# Worked Problems on a Nanobody Interface: Reading a Mixed Greasy and Polar Site

On the target's surface, one glutamate stands among greasy helix side chains. It is an acid in oily company, and a binder has to satisfy both. The target is the DUF2007 domain-containing protein from Nitrospirota bacterium, and the binder is a nanobody. Each problem below puts one swap to the current template, the best design so far.

The structures and the verdicts here all come from computation; nobody has measured binding.

Target: MSREDEQGQQWVVFRTVYDPTEAAMIKDLLESGGIDVIVRSSKVTPYPVNIGRMGEVKILIRSSDLEEARKIIPED

Starting nanobody, the first template: QVQLVESGGGLVQAGGSLRLSCAASGYTSSIVIMGWFRQAPGKEREGVAAMSLIIDITLYADSVKGRFTISRDKGKNTVYLQMDSLKPEDTATYYCAALSSLPRGRTGLQWGQGTQVTVSS

Modelled complex:
């Protein structure tokens, strides 16, 4: 008996990028490899505006997919 | 770091074929994905086809599946887009894109300057 179905359904950040097209490209490739993906954009806060954090796009995958995602998009 | 040069665009009659090429140069060992996007005047840029350079995965937009084929030369960082059964709706500027893996889990996206494809009815 295992609780990994519930644990494996948790969403974790796989990559953070700043270009929405880059995010879409990563999402599409992971999905074609069978991995469910959520793309979450970090919106500009009203005040103060933090240029270094403006436009962040987080690519989330299920924690159980981390190993497979790393095969598709390896880290440097 | 990475430069992309597209070629192979042109004018073709509906039903015809073209083959686009994209040659990558510079620090190409970091490239993990290459693909093609297109943009018609007054429209948003859209993905057409992409492939992993790491594992055997390709993907296509629904509108081109069965008509377009992405491929690469083994041992070179050149990708191709074979475009068959072309339709006037395929008229656009076609851009090559490359996604690189960078230090500390970062990625970077590079674009070519584009090549025009015009399909006459």
């Amino acid at each position: 008996m295992s609780r990994e179905d519930e644990q494996g359904q948790q969403w974790v950040v796989f990559r953070t990028v700043y270009d929405p097209t880059e995010a879409a490209m990563i999402k599409d490739l992971l999905e074609s490899g069978g991995i469910d993906v959520i793309v979450r954009s970090s919106k500009v806060t009203p005040y103060p505006v933090n240029i270094g954090r403006m436009g962040e796009v987080k690519i989330l995958i299920r924690s159980s997919d981390l190993e497979e995602a790393r095969k598709i998009i390896p880290e440097d | 770091q990475v430069q992309l040069v597209e070629s192979g665009g042109g004018l073709v009659q509906a039903g015809g074929s073209l083959r686009l090429s994209c040659a990558a140069s510079g620090y190409t060992s970091s490239i993990v994905i290459m693909g093609w996007f297109r943009q018609a005047p007054g429209k948003e840029r859209e993905g057409v086809a992409a492939m992993s350079l790491i594992i055997d995965i390709t993907l296509y937009a629904d509108s081109v599946k069965g008509r377009f084929t992405i491929s690469r030369d083994k041992g070179k960082n050149t990708v191709y887009l074979q475009m068959d059964s072309l339709k006037p709706e395929d008229t656009a500027t076609y851009y090559c894109a490359a996604l690189s893996s960078l230090p500390r889990g970062r990625t970077g996206l590079q674009w070519g300057q584009g090549t025009q494809v015009t399909v006459s009815s």

Residues are numbered sequentially along each chain. The glutamate is the target's E22. In the starting model, the binder's T107 hydrogen-bonds to it, while binder residues L99 and L109 pack against it and its neighbors. Target residues M25 and L29 continue the greasy helix face, met by the binder's I33, F37, S52, I57 and L59. A second patch, near the end of the target chain, includes I72, P74 and D76, and is met by the binder's I54, I55 and S101.

## 1. Position 97, CDR3

A97 is a small residue in the binder's longest loop. The candidate makes the swap A to V at position 97, adding a little greasy bulk. Does it help?

Result: Predicted affinity is essentially unchanged, and the template stays as it is. A97 has no steady partner on the target, whereas V97 packs against the target's M25. One extra greasy contact looks favorable on paper, but the contacts don't explain why it adds nothing.

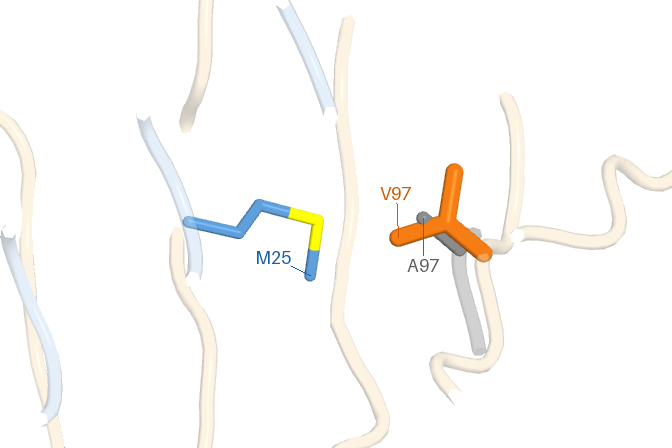
Close-up of A97V, with the old side chain in gray, the new one in orange and the target's M25 in blue. Only one of the repeated predictions is pictured each time, with dashes for its possible hydrogen bonds; the discussion ignores those that don't recur across predictions.

## 2. Position 33, CDR1

The next candidate carries I to V at position 33, which trims a greasy side chain by one carbon. Is the smaller residue a loss?

Result: Predicted binding is stronger, and V33 joins the template. V33 keeps the contacts I33 had, with the target's M25 and L29. Elsewhere, the binder's V32 now packs on the target's P74, and the backbone of G105 hydrogen-bonds to the target's R15. The slimmer side chain may let the neighboring loops settle more closely, though that is only an inference.

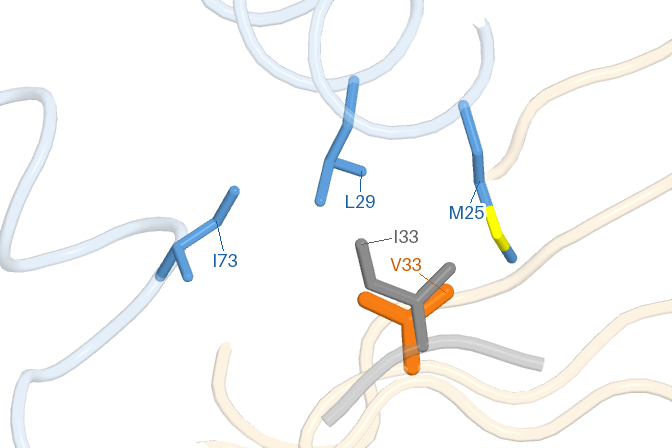
Close-up of I33V with the target's M25, L29 and I73.

## 3. Position 55, CDR2

Now I becomes Y at position 55. Tyrosine is common in antibody loops, and it is larger and aromatic, with a hydroxyl group. Does it suit this spot?

Result: Computed binding goes down by a large margin, so I55 stays. In the template, I55 packs on the target's I72. With Y55, the model doesn't settle on a reliable placement, so no new contacts can be read. The likeliest reason is size: a compact greasy side chain may fit here where a bulky ring doesn't.

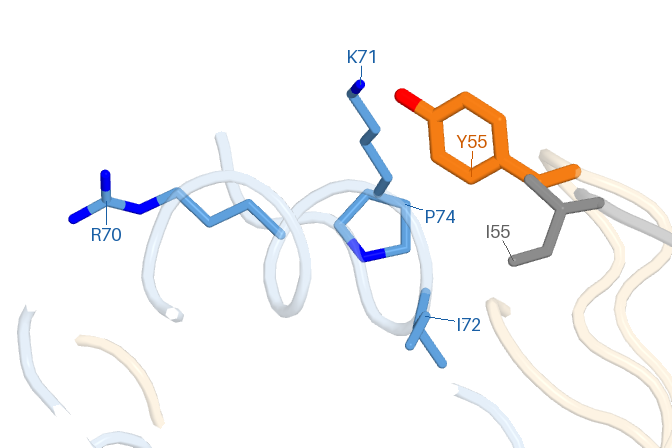
Close-up of I55Y with the target's R70, K71, I72 and P74.

## 4. Position 101, CDR3

Here the swap is S to M at position 101, replacing a small polar side chain with a long, greasy one. Which does this part of the target prefer?

Result: The candidate's predicted affinity is lower, and the template keeps S101. The serine side chain hydrogen-bonds to the backbone of the target's P74. M101 packs on P74 and E75 instead, but it can't replace that bond. Farther off, L109 gains packing on M25, while L99 and T107 lose theirs on I26. Losing the polar link is a plausible cause.

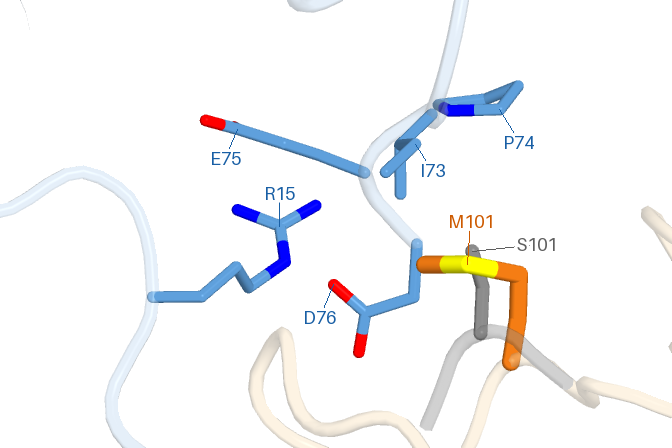
Close-up of S101M with the target's R15, I73, P74, E75 and D76.

## 5. Position 59, CDR2

The candidate has L to K at position 59. The target's D28 is nearby and negatively charged, so a positive lysine seems a natural partner. Does the charge pay off?

Result: It does not; predicted binding is far weaker, and L59 remains. L59 packs on both D28 and L29 of the target, while K59 keeps only D28. I57 picks up a contact with S32, and T107 loses one with I26. The opposite charge apparently doesn't make up for the lost greasy contact with L29.

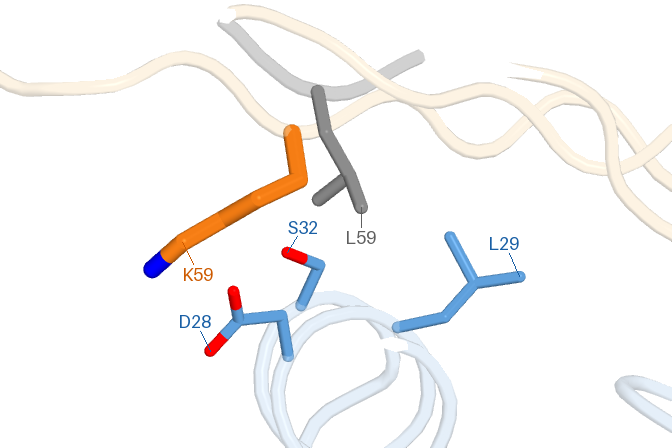
Close-up of L59K with the target's D28, L29 and S32.

## 6. Position 101 again

Position 101 returns, this time with S to Y. Tyrosine is far bigger than serine but keeps a hydroxyl group. Is a hydroxyl enough?

Result: Computed binding drops sharply, and S101 stays in the template. The serine's hydrogen bond to the backbone of the target's P74 has no dependable successor, because the model gives Y101 no trustworthy position. Bulk is the probable problem, since the hydroxyl group itself is retained.

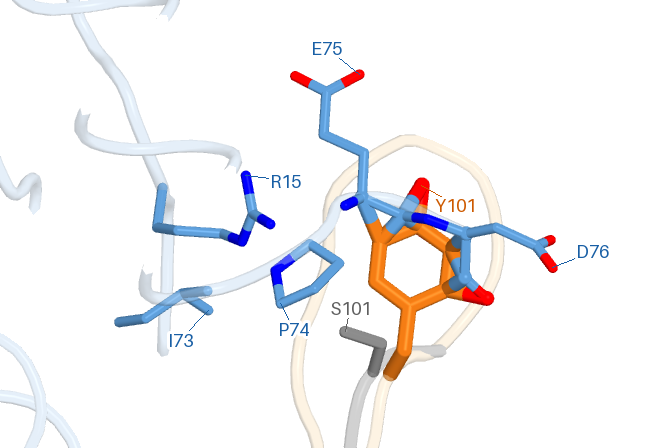
Close-up of S101Y with the target's R15, I73, P74, E75 and D76.

## 7. Position 57, CDR2

In this candidate, I gives way to G at position 57. That removes the whole side chain and loosens the backbone. How much does one side chain matter?

Result: A great deal, by this prediction: affinity is expected to be much lower, and I57 stays. I57 packs on the target's I72, and glycine has no side chain to do the same. The interface is no longer modelled with confidence, which fits the loss of a greasy anchor, perhaps along with added flexibility.

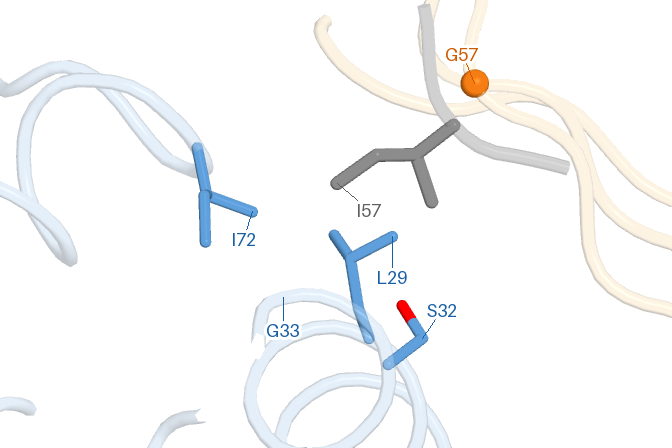
Close-up of I57G, the variant laid onto the earlier design's pose, with the target's L29, S32, G33 and I72.

## 8. Position 109, CDR3

The swap is L to V at position 109, a trim of one carbon. Position 33 has already seen a similar trim. Does the same logic hold here?

Result: No. Predicted binding is much weaker, and the template keeps L109. L109 packs on the target's T21 and E22, but V109 gets no reliable placement. Valine is shorter and probably can't fill the same space.

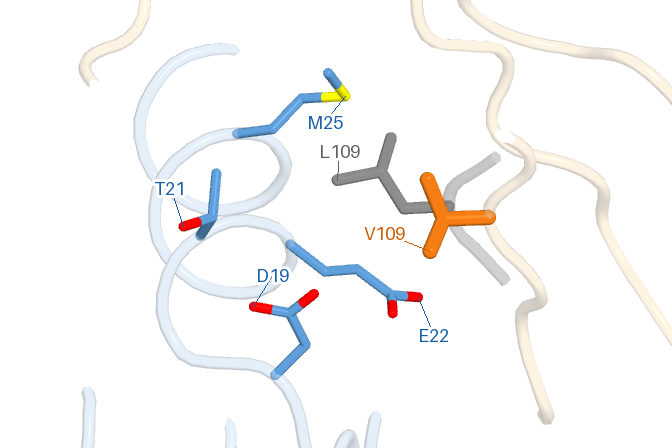
Close-up of L109V with the target's D19, T21, E22 and M25.

## 9. Position 103, CDR3

Next comes P to R at position 103, trading a rigid, uncharged residue for a long, positive one. The target's acidic D76 is in the area. Does arginine find it?

Result: Computed binding holds level, and P103 is kept. Both P103 and R103 only graze D76. The arginine forms no clear link with the acid, which would fit the flat outcome.

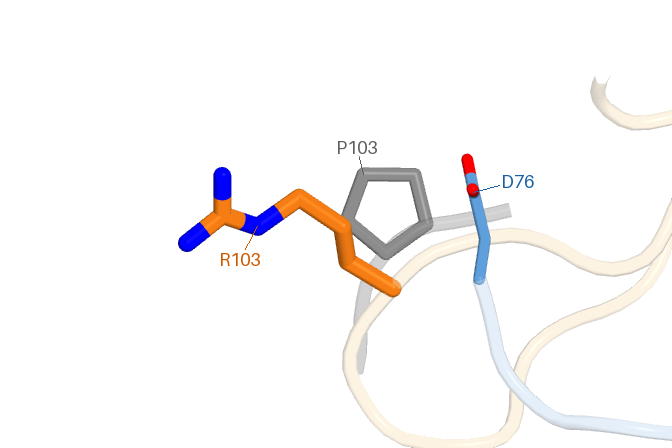
Close-up of P103R with the target's D76.

## 10. Position 99, CDR3

The candidate changes L to W at position 99, putting the largest natural side chain beside a greasy helix. Is more surface better?

Result: Predicted affinity falls steeply, and L99 stays. Yet W99 touches more of the target than L99 does: it keeps E22 and I26 and adds M25 and I73. The costs appear elsewhere. The G105 backbone loses its hydrogen bond to R15, T107 loses I26, and I57 exchanges I72 for S32. Perhaps the bulky ring fits only by disturbing its neighbors.

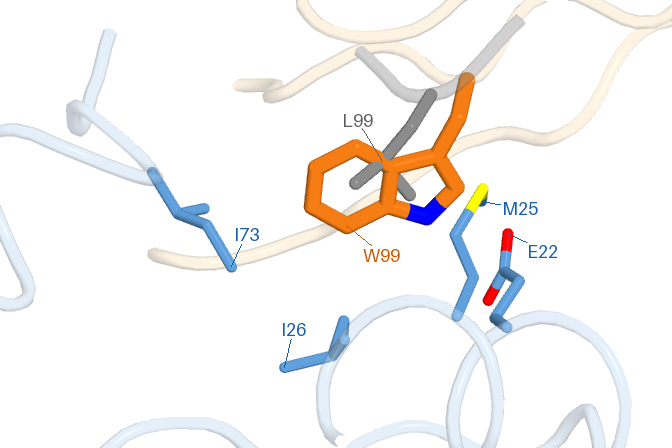
Close-up of L99W with the target's E22, M25, I26 and I73.

## 11. Position 59 again

Position 59 is revisited with L to N, a polar side chain that is short and uncharged. Lysine has already been tried here. Does asparagine fare differently?

Result: It does: computed binding goes up, and N59 enters the template beside V33. N59 still packs on the target's D28 and L29, and its side chain adds hydrogen bonds to S32 and to the backbone of D28. S52 now hydrogen-bonds to the backbone of I72, and I57 reaches S32 and G33. Some contacts are lost, including the G105 bond to R15. Asparagine probably succeeds by adding polar links while keeping the packing.

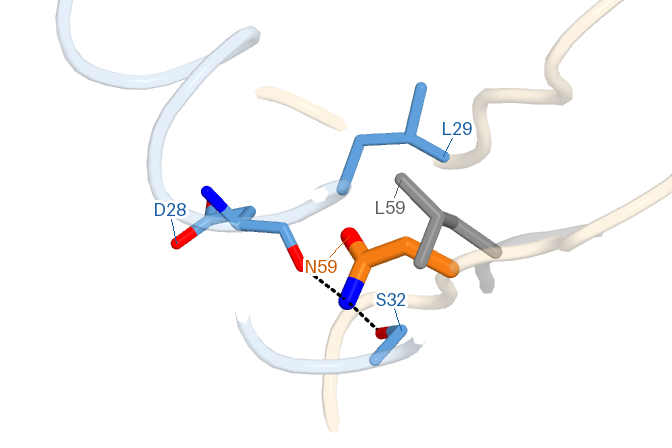
Close-up of L59N with the target's D28, L29 and S32.

## 12. Position 52, CDR2

This candidate has S to N at position 52. The same new residue has just been seen at position 59. Does it transfer?

Result: Predicted binding is far weaker, so S52 stays. The S52 side chain hydrogen-bonds to the backbone of the target's I72 and packs on that residue. N52 has no dependable placement in the model. It is polar too, so its larger size is the more likely fault.

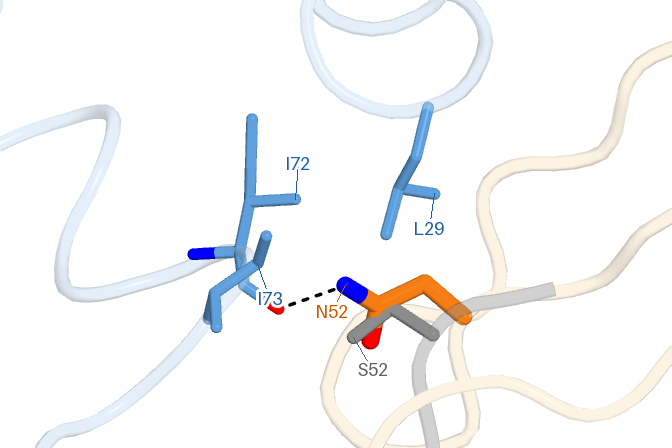
Close-up of S52N with the target's L29, I72 and I73.

## 13. Position 105, CDR3

Here G becomes R at position 105. The nearest target residue is R15, also positively charged. Do like charges spoil the swap?

Result: Apparently not, as predicted affinity is higher and R105 joins V33 and N59 in the template. G105 hardly meets R15. The R105 side chain hydrogen-bonds to the backbone of the target's V13 and packs on R15, while the two backbones pair at T16. S101 also gains a hydrogen bond to R15. These new links seem to outweigh any repulsion.

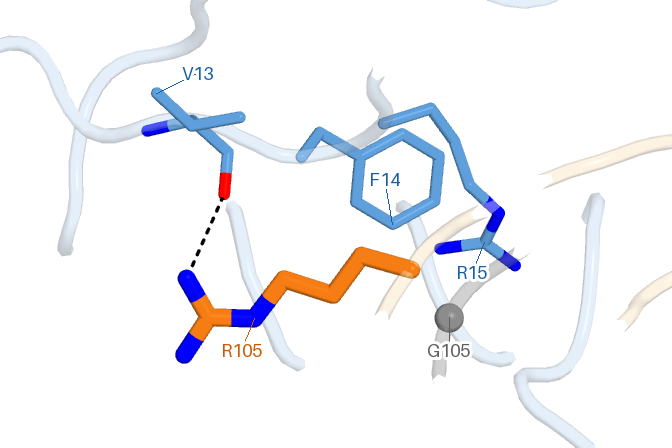
Close-up of G105R with the target's V13, F14 and R15.

## 14. Position 57 again

The swap is I to L at position 57, between two greasy side chains of equal size but different branching. Does shape matter?

Result: Hardly; the candidate ranks level with the template in computed binding, and I57 is kept. L57 packs on the same target residues: L29, S32, G33 and I72. A few contacts elsewhere disappear, including the T58 backbone bond to S32. Equal greasy bulk seems to be what counts.

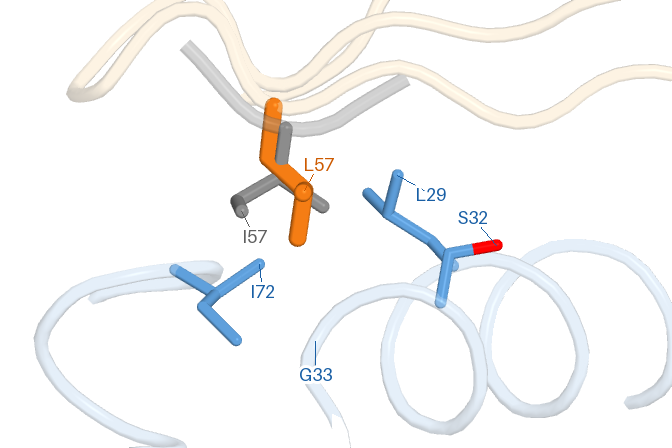
Close-up of I57L with the target's L29, S32, G33 and I72.

## 15. Position 109 again

L to V at position 109 comes back, now in a template that has N59 and R105. Does the new setting rescue it?

Result: Predicted binding is again much weaker, and L109 remains. This time V109 is placed, but it packs only on the target's E22 and loses T21. W111 loses T21 as well, and R105 sits close to the like-charged R70. The shorter side chain again looks unable to cover the ground leucine does.

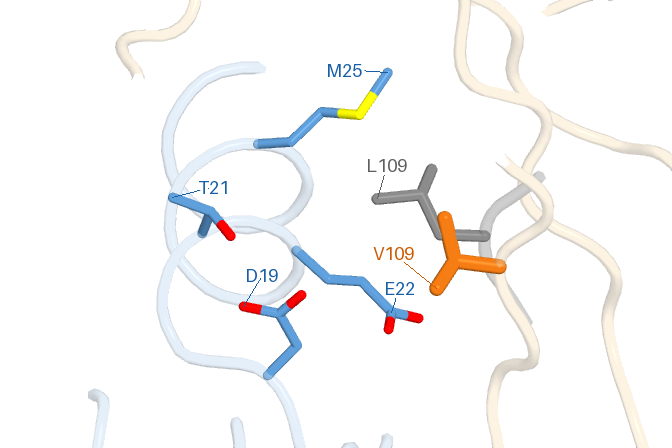
Close-up of L109V with the target's D19, T21, E22 and M25.

## 16. Position 101 once more

The candidate carries S to L at position 101, greasy like methionine but more compact. Can it replace serine now?

Result: Computed binding goes down by a wide margin, and S101 stays. S101 hydrogen-bonds to R15 and to the backbone of P74, and packs on E75 and D76. L101 packs only on P74 and D76. R105 also loses its packing on R15 and its backbone pairing with T16. A greasy side chain can't form the serine's hydrogen bonds, which probably explains much of the drop.

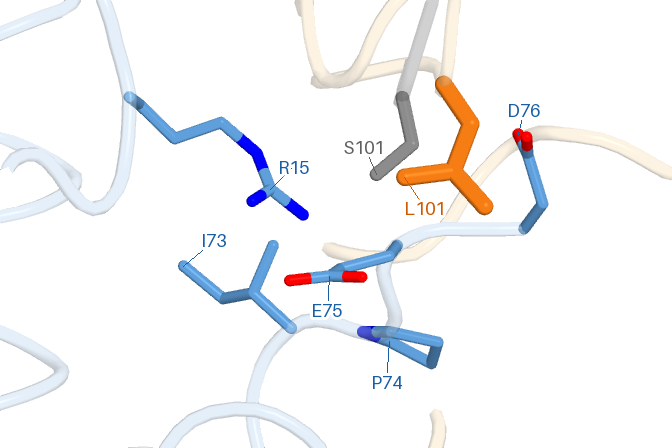
Close-up of S101L with the target's R15, I73, P74, E75 and D76.

## The overall best

The best design is the template from problem 13, with V33, N59 and R105. Its predicted binding is far stronger than the starting nanobody's.

Final nanobody: QVQLVESGGGLVQAGGSLRLSCAASGYTSSIVVMGWFRQAPGKEREGVAAMSLIIDITNYADSVKGRFTISRDKGKNTVYLQMDSLKPEDTATYYCAALSSLPRRRTGLQWGQGTQVTVSS

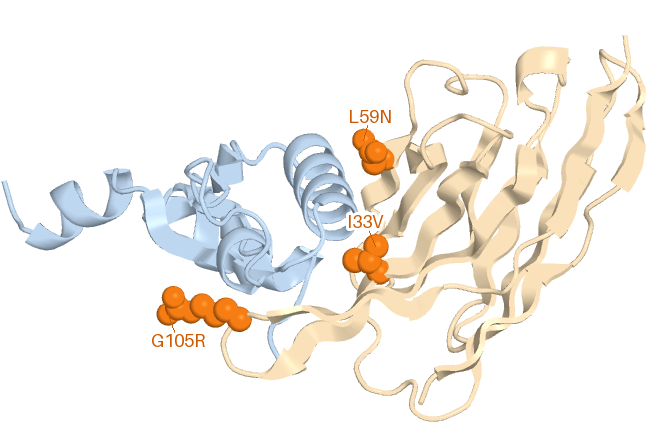
The whole final complex, with the target in pale blue, the binder in pale orange and the side chains that differ from the start as orange spheres.

## What this target wants from a binder

The predictions favor greasy side chains of the right size against the target's helix and I72. Leucine is preferred at 109 over valine in two templates, and at 99 over tryptophan. Position 57 accepts isoleucine or leucine but not glycine. Position 55 favors isoleucine over tyrosine, and position 33 favors valine over isoleucine.

Polar side chains belong where they can reach hydrogen-bonding partners. Serine at 101 outranks methionine, tyrosine and leucine, and serine at 52 outranks asparagine. Asparagine suits 59, where lysine fails, and arginine suits 105, beside V13 and R15.

Avoid bulk at 52, 55, 99 and 101, and don't count on charge alone to attract D28 or D76. Positions 97 and 103 tolerate the swaps tried. F37, I54, T107 and W111 also touch the target in the final model, but no swap tests them, so their importance is only inferred.